# Nanobody mutations against an ArsR family transcriptional regulator

The target is a bacterial ArsR family transcriptional regulator.

Target sequence: MMEAERAEEIREFFPEAYIKRAVKILRLLSDESRLRIMLFLAKEGSSYVTRIAESLGMNQTTLSHHLALLRATDLVTTHRDGKNIYYDINRPVWKEMGLEFFQHLKKGPDVKFLDKFIIKMME

Starting nanobody, numbered sequentially along the chain: QLQLVESGGGLVQAGGSMRLSCAASGSIIDSSVGWHRQAPGKQRELVAAIWETSTYYDDSVKGRFTISRDNTKNTVYLQMNSLKVEDTAVYYCARRDISSSDLEYWGQGTQVTVSS

The two are predicted to dock like this:
């Protein structure tokens, strides 16, 4: 197979829009603080700003800027309950990104990952 | 070091409009920029932020304020419409490199006063 034909086949595996969105997410999560925020929310669930700040030992002004970026890119969601704003992982967005990733790796009805794992999508 | 200079503040009547500018001495293309405000006796609060085309607005200003950027001028703007007396504050812009949480730069602030 010529290199040009193989390169074109690889580009067709993943739409350009998906690649750009994935790169944007990866850039945001390359920051240690934002990664720790995402991991905290993944483990603890919906949490208000003060709890996140205290748990991570983070200045609230700095935390607010990180949360604003995560919200602006839809990686987290918010809901207001009285004076508190609660943040949580935007699970539909993460599900969508994961489904799109694995759909491009399908061989038949199952997803085979790294030639070692079979991933079955649950309904 | 990168410097940020806010401008455009002043006195305006309630219901009026004002545009703030935050000019950076260097490129902002790989940065997020946020506008914060601090009213007398209150804590500094984030009002709006922008990274590339993604924007954030605090609920208190959503629909009234618009943040935008001009990468060729290394400048971020805050268009403030339908101003209220409670919008009175010193407004600061802050810049943070998207890949490094340790680098945060602040401007000196510009006063916005909304009179009834």

All structures and outcomes here are a structural model's predictions, plausible but untested by experiment.

## Round 1

Is the S32R, S101L variant predicted to bind less or more avidly than the starting design?

Result: Far less avidly. At the start, Ser32 in CDR1 hydrogen-bonds to target His65 and rests against Leu69, while Ser101 in CDR3 bonds to target Asp31 and Ser33. The variant cannot be placed reliably. Larger side chains may not fit these sites, and both serines stay.

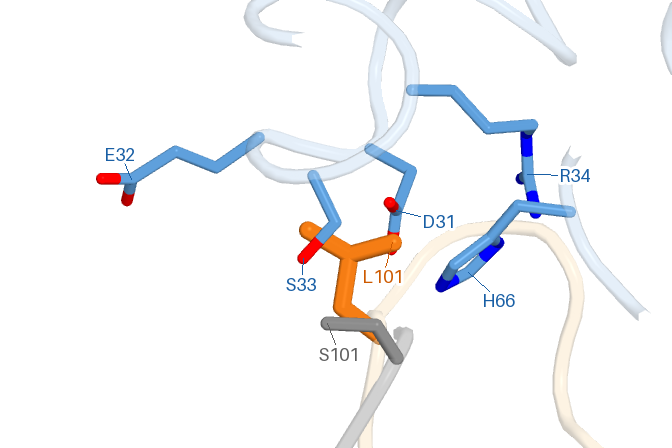
S101L, overlaid on the earlier pose, with the old side chain gray, the new one orange and target residues, including Asp31 and Ser33, blue. Dashes in these pictures mark polar contacts in a single prediction; some don't hold up in repeat predictions, and the text doesn't count them.

## Round 2

Are V33A and S101Y likely to strengthen binding?

Result: No, they probably weaken it. Val33 in CDR1 only grazes target His65, so replacing the binder's hydrogen-bonding Ser101 with a bulky ring seems the likelier cause. The variant's position is too uncertain to confirm this, and the starting design remains the current lead.

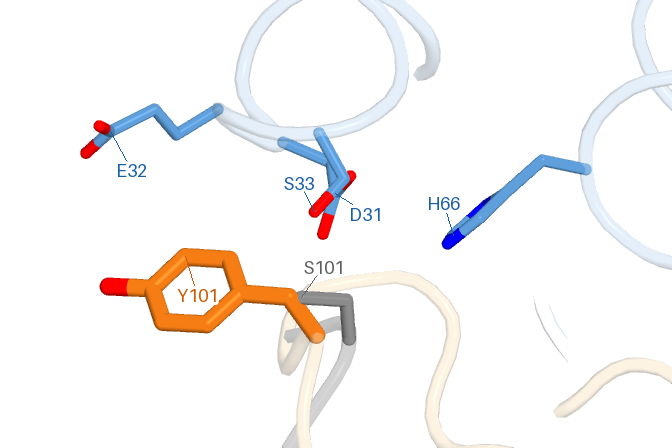
S101Y beside target Asp31, Glu32, Ser33 and His66.

## Round 3

Should W51N and Y56V be expected to hold the target more firmly than the current lead does?

Result: No, far less firmly. In CDR2, Trp51 covers target Lys24, Arg27, Leu28 and Thr73, and Tyr56 lies against target Ala68 and Arg71. Removing both rings presumably sacrifices much of that packing, and no dependable binding arrangement emerges.

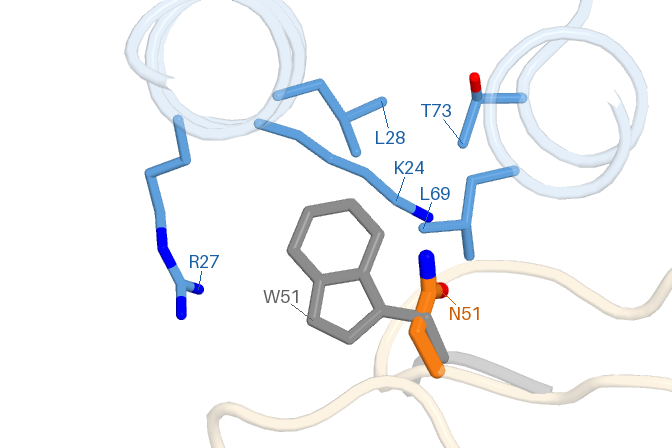
W51N, overlaid on the earlier pose, near target Lys24, Arg27, Leu28 and Thr73.

## Round 4

Does the A49I, Y56D variant bind less or more avidly than the current lead in the model?

Result: More avidly, and both CDR2 mutations carry forward. Ala49 only brushes target Ala68, whereas Ile49 packs against His65, Ala68 and Leu69. Asp56 keeps the tyrosine's contacts, reaches target Ala72 and forms a salt bridge with Arg71, which also gains a hydrogen bond to the backbone of binder Tyr57. Charge pairing, packing or both could explain the gain.

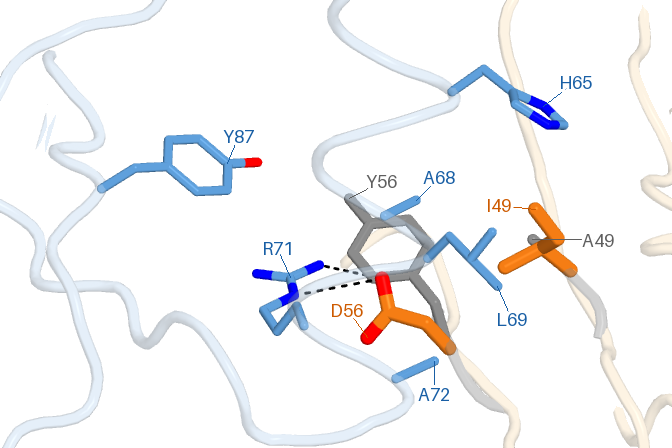
Y56D and A49I with target His65, Ala68, Leu69 and Arg71.

## Round 5

Are S54F and Y57F likely to strengthen binding?

Result: Yes, likely, and this variant becomes the current lead. Ser54 in CDR2 hydrogen-bonds to target Lys24 and touches Ala72. Phe54 trades that bond for packing against target Lys24, Ala72 and Thr73, suggesting that this helical surface suits a broad nonpolar ring. Binder position 57 keeps its backbone bond to target Arg71, which needs no tyrosine hydroxyl.

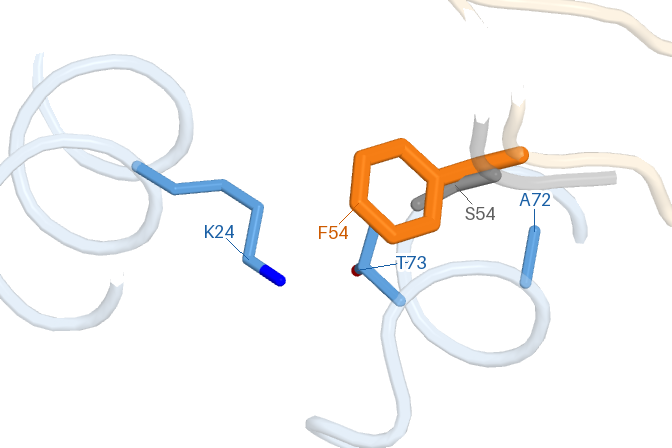
S54F beside target Lys24, Ala72 and Thr73.

## Round 6

Do T55W and D56F leave the target more firmly bound in the prediction?

Result: No, far less firmly. In CDR2, Trp55 skims target Ala72 just as threonine does. Phe56 still lies against target Ala68 and Arg71 but cannot form the salt bridge, and binder Phe57 loses its backbone bond to that arginine. Packing alone seems a poor substitute for these polar links.

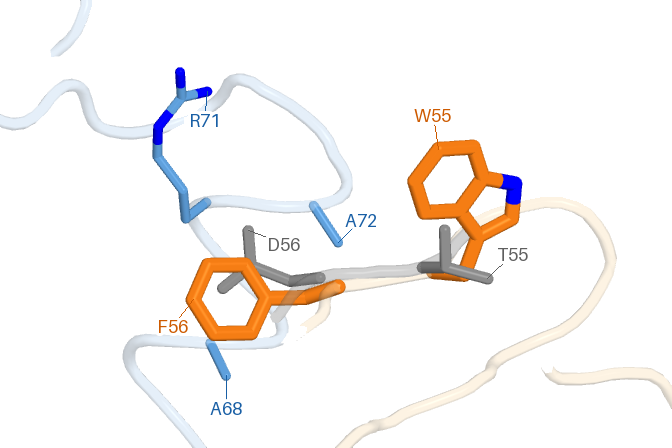
D56F and T55W near target Ala68, Arg71 and Ala72.

## Round 7

Would you expect the S32W, G34Q variant to bind less or more avidly than the current lead?

Result: Far less avidly, by prediction. Both small CDR1 residues sit by target His65, with Ser32 bonding to it and Gly34 just grazing it. Crowding is a reasonable inference, consistent with S32R earlier, but the variant has no trustworthy placement to inspect.

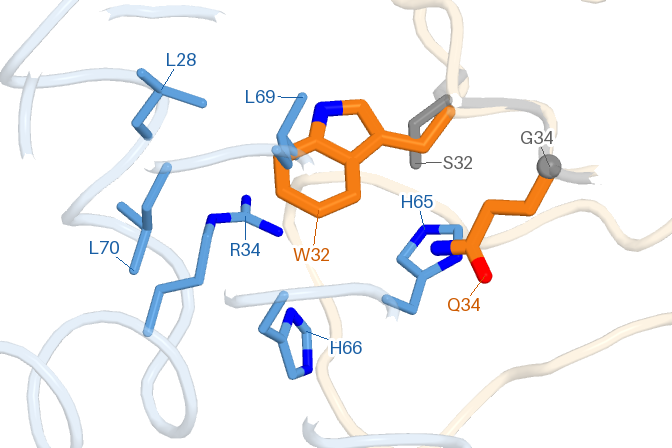
S32W and G34Q, overlaid on the earlier pose, near target His65, His66 and Leu69.

## Round 8

Are S99N and S101D likely to strengthen binding?

Result: No, they probably weaken it. In CDR3, Asn99 turns a glancing contact with target Ser30 into a hydrogen bond. Asp101 bonds to target Ser33 and His66, but loses the serine's bonds to target Asp31 and puts a negative charge beside it. That repulsion may outweigh the additions.

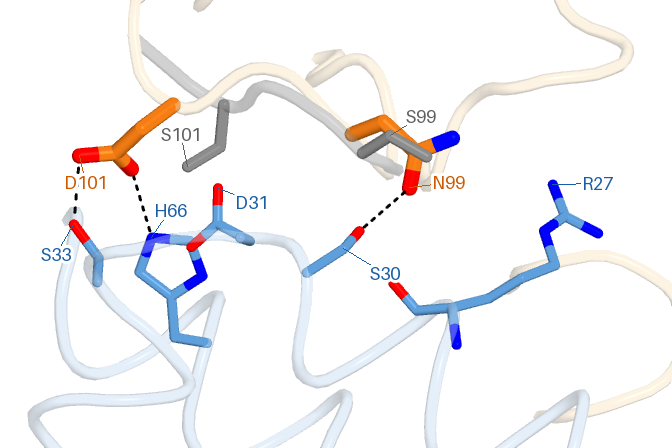
S101D and S99N with target Ser30, Asp31, Ser33 and His66.

## Round 9

With D56I and S99N, is the target predicted to be held more firmly than by the current lead?

Result: No, far less firmly. The model finds no convincing placement. Ser99 in CDR3 has only faint contacts to lose, whereas isoleucine in CDR2 cannot reproduce the salt bridge from Asp56 to target Arg71, making D56I the stronger suspect.

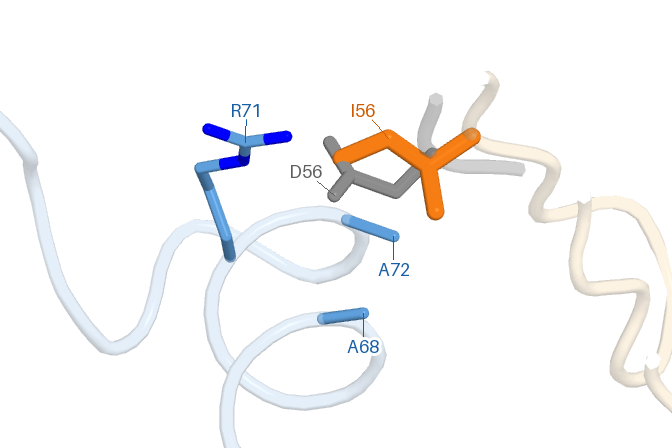
D56I beside target Ala68, Arg71 and Ala72.

## Round 10

Is the T55R, E104D variant computed to bind less or more avidly than the current lead?

Result: Far less avidly. Position 55 in CDR2 still only skims target Ala72. In CDR3, shortening Glu104 removes a faint contact with target Thr62, and Ser101 loses its bond to target His66. These modest changes do not explain so large a drop.

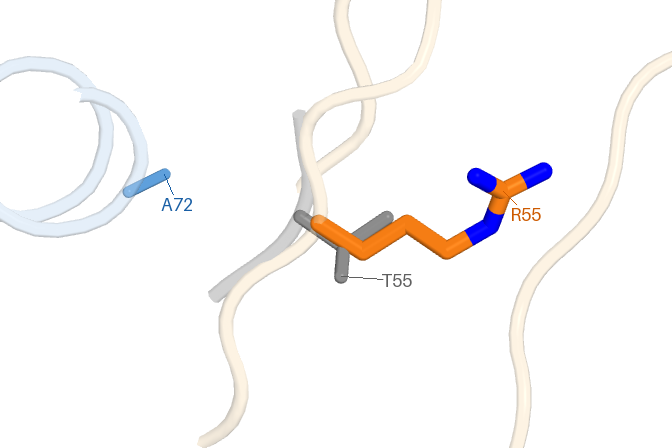
T55R next to target Ala72.

## Round 11

Are I49A and S100N likely to strengthen binding?

Result: Yes, likely, and both enter the current lead. Restoring Ala49 in CDR2 leaves only light contact with target His65, Ala68 and Leu69, so the isoleucine's packing appears dispensable. In CDR3, Asn100 grazes target Asp31 as serine does, while Arg96 gains a hydrogen bond to target His65. That bond may help, but the mutated residues' own contacts do not explain the gain.

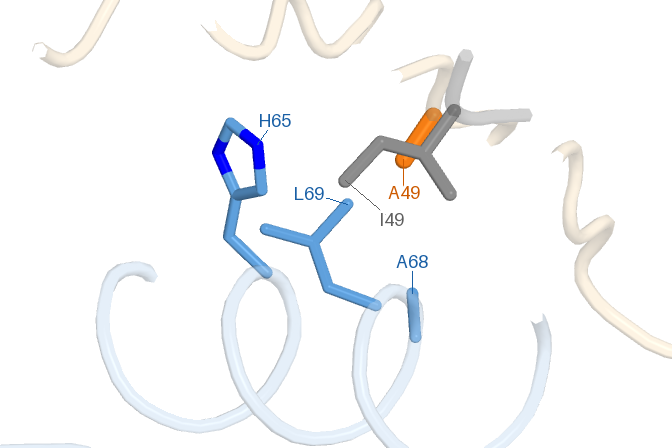
I49A beside target His65, Ala68 and Leu69.

## Round 12

Do W51L and R96L give a firmer predicted hold on the target?

Result: No, a far looser one. Leu51 in CDR2 touches only target Leu69, abandoning the tryptophan's patch of Lys24, Arg27, Leu28 and Thr73. Leu96 in CDR3 packs against target His65 and His66 but lacks the arginine's hydrogen bond to His65. Binder Glu52 also loses a salt bridge to target Lys24. Any of these losses could contribute.

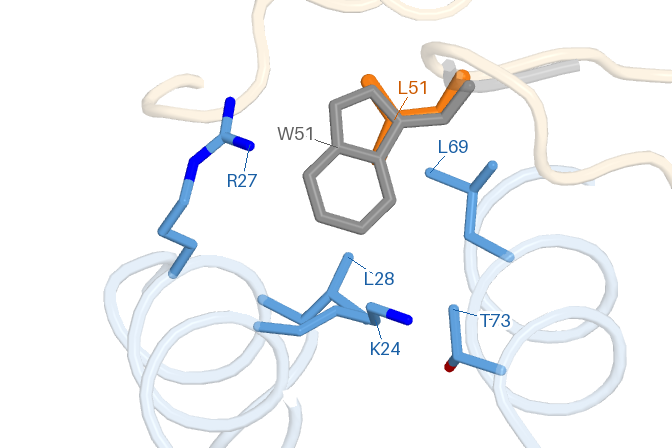
W51L with target Lys24, Arg27, Leu28, Leu69 and Thr73.

## Round 13

Does the model have the R96W, S101D variant binding less or more avidly than the current lead?

Result: Less avidly. In CDR3, Trp96 rests against target Thr62 and His65 without the arginine's hydrogen bond. Asp101 keeps the backbone bond to target Asp31 but loses the serine's side-chain bonds and again brings like charges together. Both changes plausibly worsen the polar fit.

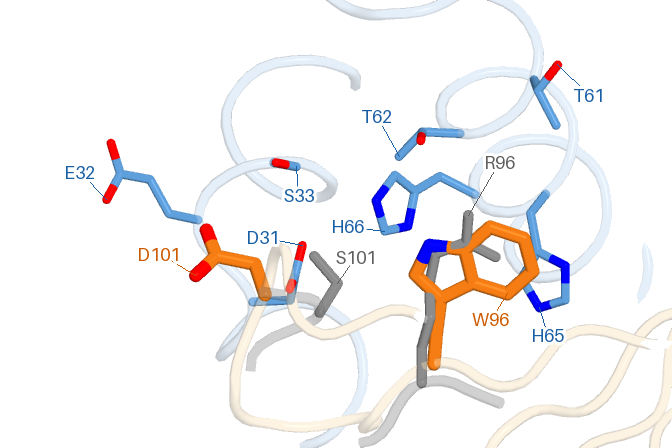
S101D and R96W near target Asp31, Thr62, His65 and His66.

## Round 14

Are T55L and D56P likely to strengthen binding?

Result: No, they probably weaken it greatly. In CDR2, Leu55, like threonine, scarcely reaches target Ala72. Pro56 touches target Ala68 and Ala72, but target Arg71 loses both its salt bridge and its bond to the backbone of binder Phe57. The parallel with round 6 suggests that these links matter.

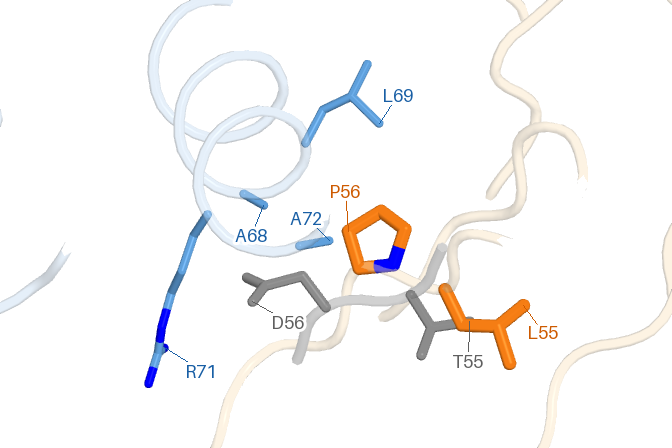
D56P and T55L with target Ala68, Leu69, Arg71 and Ala72.

## Round 15

Are S99I and N100S expected to leave the target more firmly bound?

Result: No, far less firmly. In the current lead, Ser99 in CDR3 hydrogen-bonds to target Ser30, and nonpolar Ile99 loses that bond. Binder position 100 stays marginal beside target Asp31. Binder Arg96 also lets go of target His65, so the cost may extend along the loop.

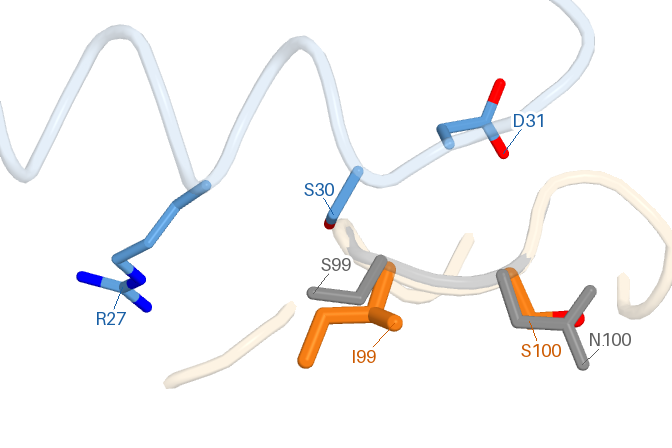
S99I and N100S near target Arg27, Ser30 and Asp31.

## Round 16

Is the F54L, S101T variant predicted to bind less or more avidly than the current lead?

Result: Far less avidly. Leu54 in CDR2 keeps contact with target Thr73 and exchanges Ala72 for Lys24. In CDR3, Thr101 makes no stable contact, forfeiting the bonds to target Asp31 and His66. Threonine retains a hydroxyl, so its extra methyl may be the obstacle, although F54L could share the blame.

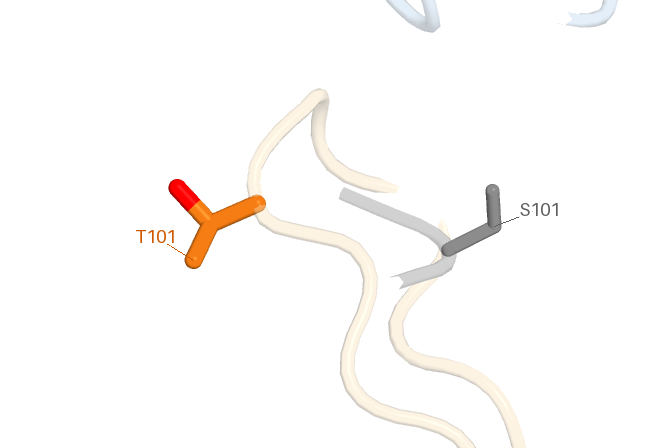
S101T, with the old binder overlaid on the new pose and no target residue near enough to draw.

## Round 17

Are S32L and S101N likely to strengthen binding?

Result: No, they probably weaken it sharply. They remove the CDR1 hydroxyl that bonds to target His65 and the CDR3 hydroxyl that bonds to target Asp31 and His66. As in round 1, enlarging both serines leaves the nanobody's position unresolved, perhaps because space is tight.

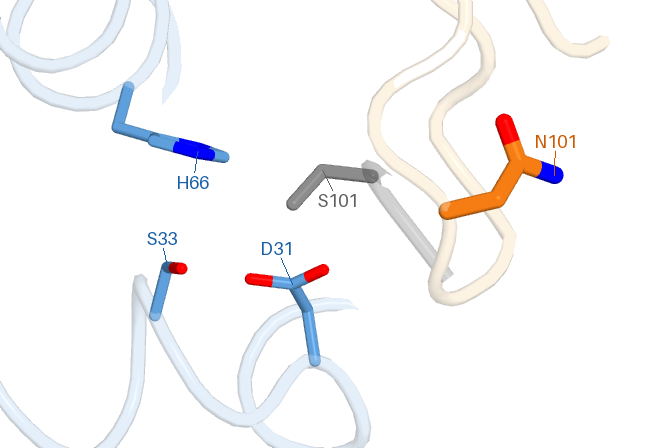
S101N beside target Asp31, Ser33 and His66.

## Round 18

In the model, do N100S and S101D leave the target bound more firmly than the current lead does?

Result: No, far less firmly. In CDR3, position 100 still just brushes target Asp31. Asp101 bonds to target Ser33 instead of Asp31 and His66, and sits close to acidic Asp31 and Glu32, which probably repel it. Binder Arg96 and Ser99 also lose their hydrogen bonds.

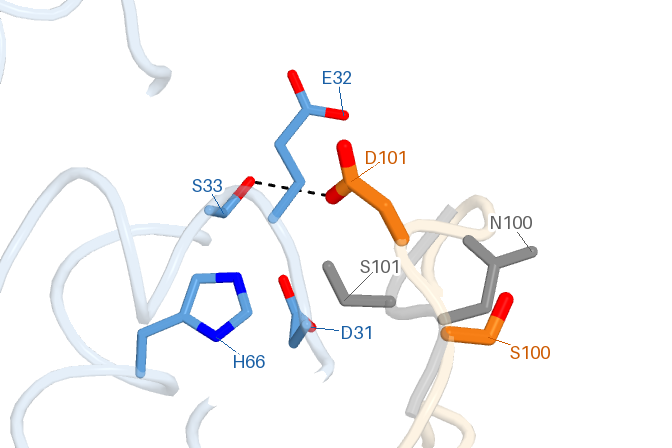
S101D and N100S with target Asp31, Glu32, Ser33 and His66.

## What the predictions favor

The best design comes from round 11. It carries S54F, Y56D, Y57F and S100N and ranks far above the start, with moderate confidence in its predicted interface.

Final sequence: QLQLVESGGGLVQAGGSMRLSCAASGSIIDSSVGWHRQAPGKQRELVAAIWETFTDFDDSVKGRFTISRDNTKNTVYLQMNSLKVEDTAVYYCARRDISNSDLEYWGQGTQVTVSS

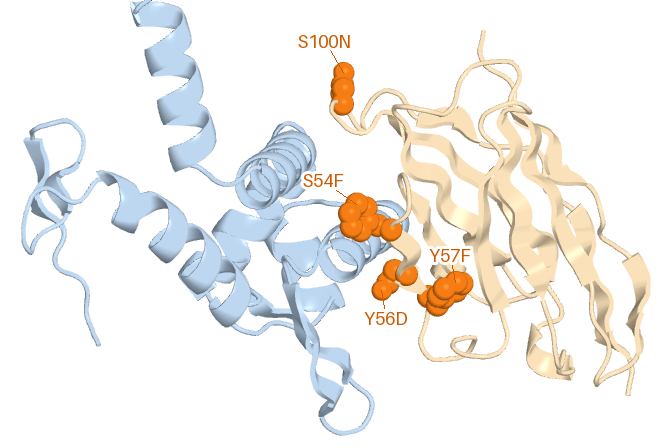
The final complex, with the target pale blue, the binder pale orange and side chains that differ from the start as orange spheres.

Every round pairs two mutations, so preferences at single positions are inferences. In CDR2, the predictions favor aromatic Trp51 and Phe54 against the target's helices, and acidic Asp56 joining the backbone of residue 57 to hold target Arg71. The binder's Asp30, Glu52 and Asp59, never varied, also pair with basic target residues.

Elsewhere they favor small hydrogen-bonding side chains: Ser32 for target His65, Ser99 for target Ser30, and Ser101 for target Asp31 and His66. The binder's longer Arg96 adds a bond to target His65, while Ala49 suffices and the role of Asn100 is unexplained.

The predictions argue against enlarging binder Ser32 or Ser101, placing an acid beside target Asp31, shrinking binder Trp51, or removing the charge at binder position 56 or 96. Larger side chains at binder position 55 gain no contact and appear only in much poorer variants.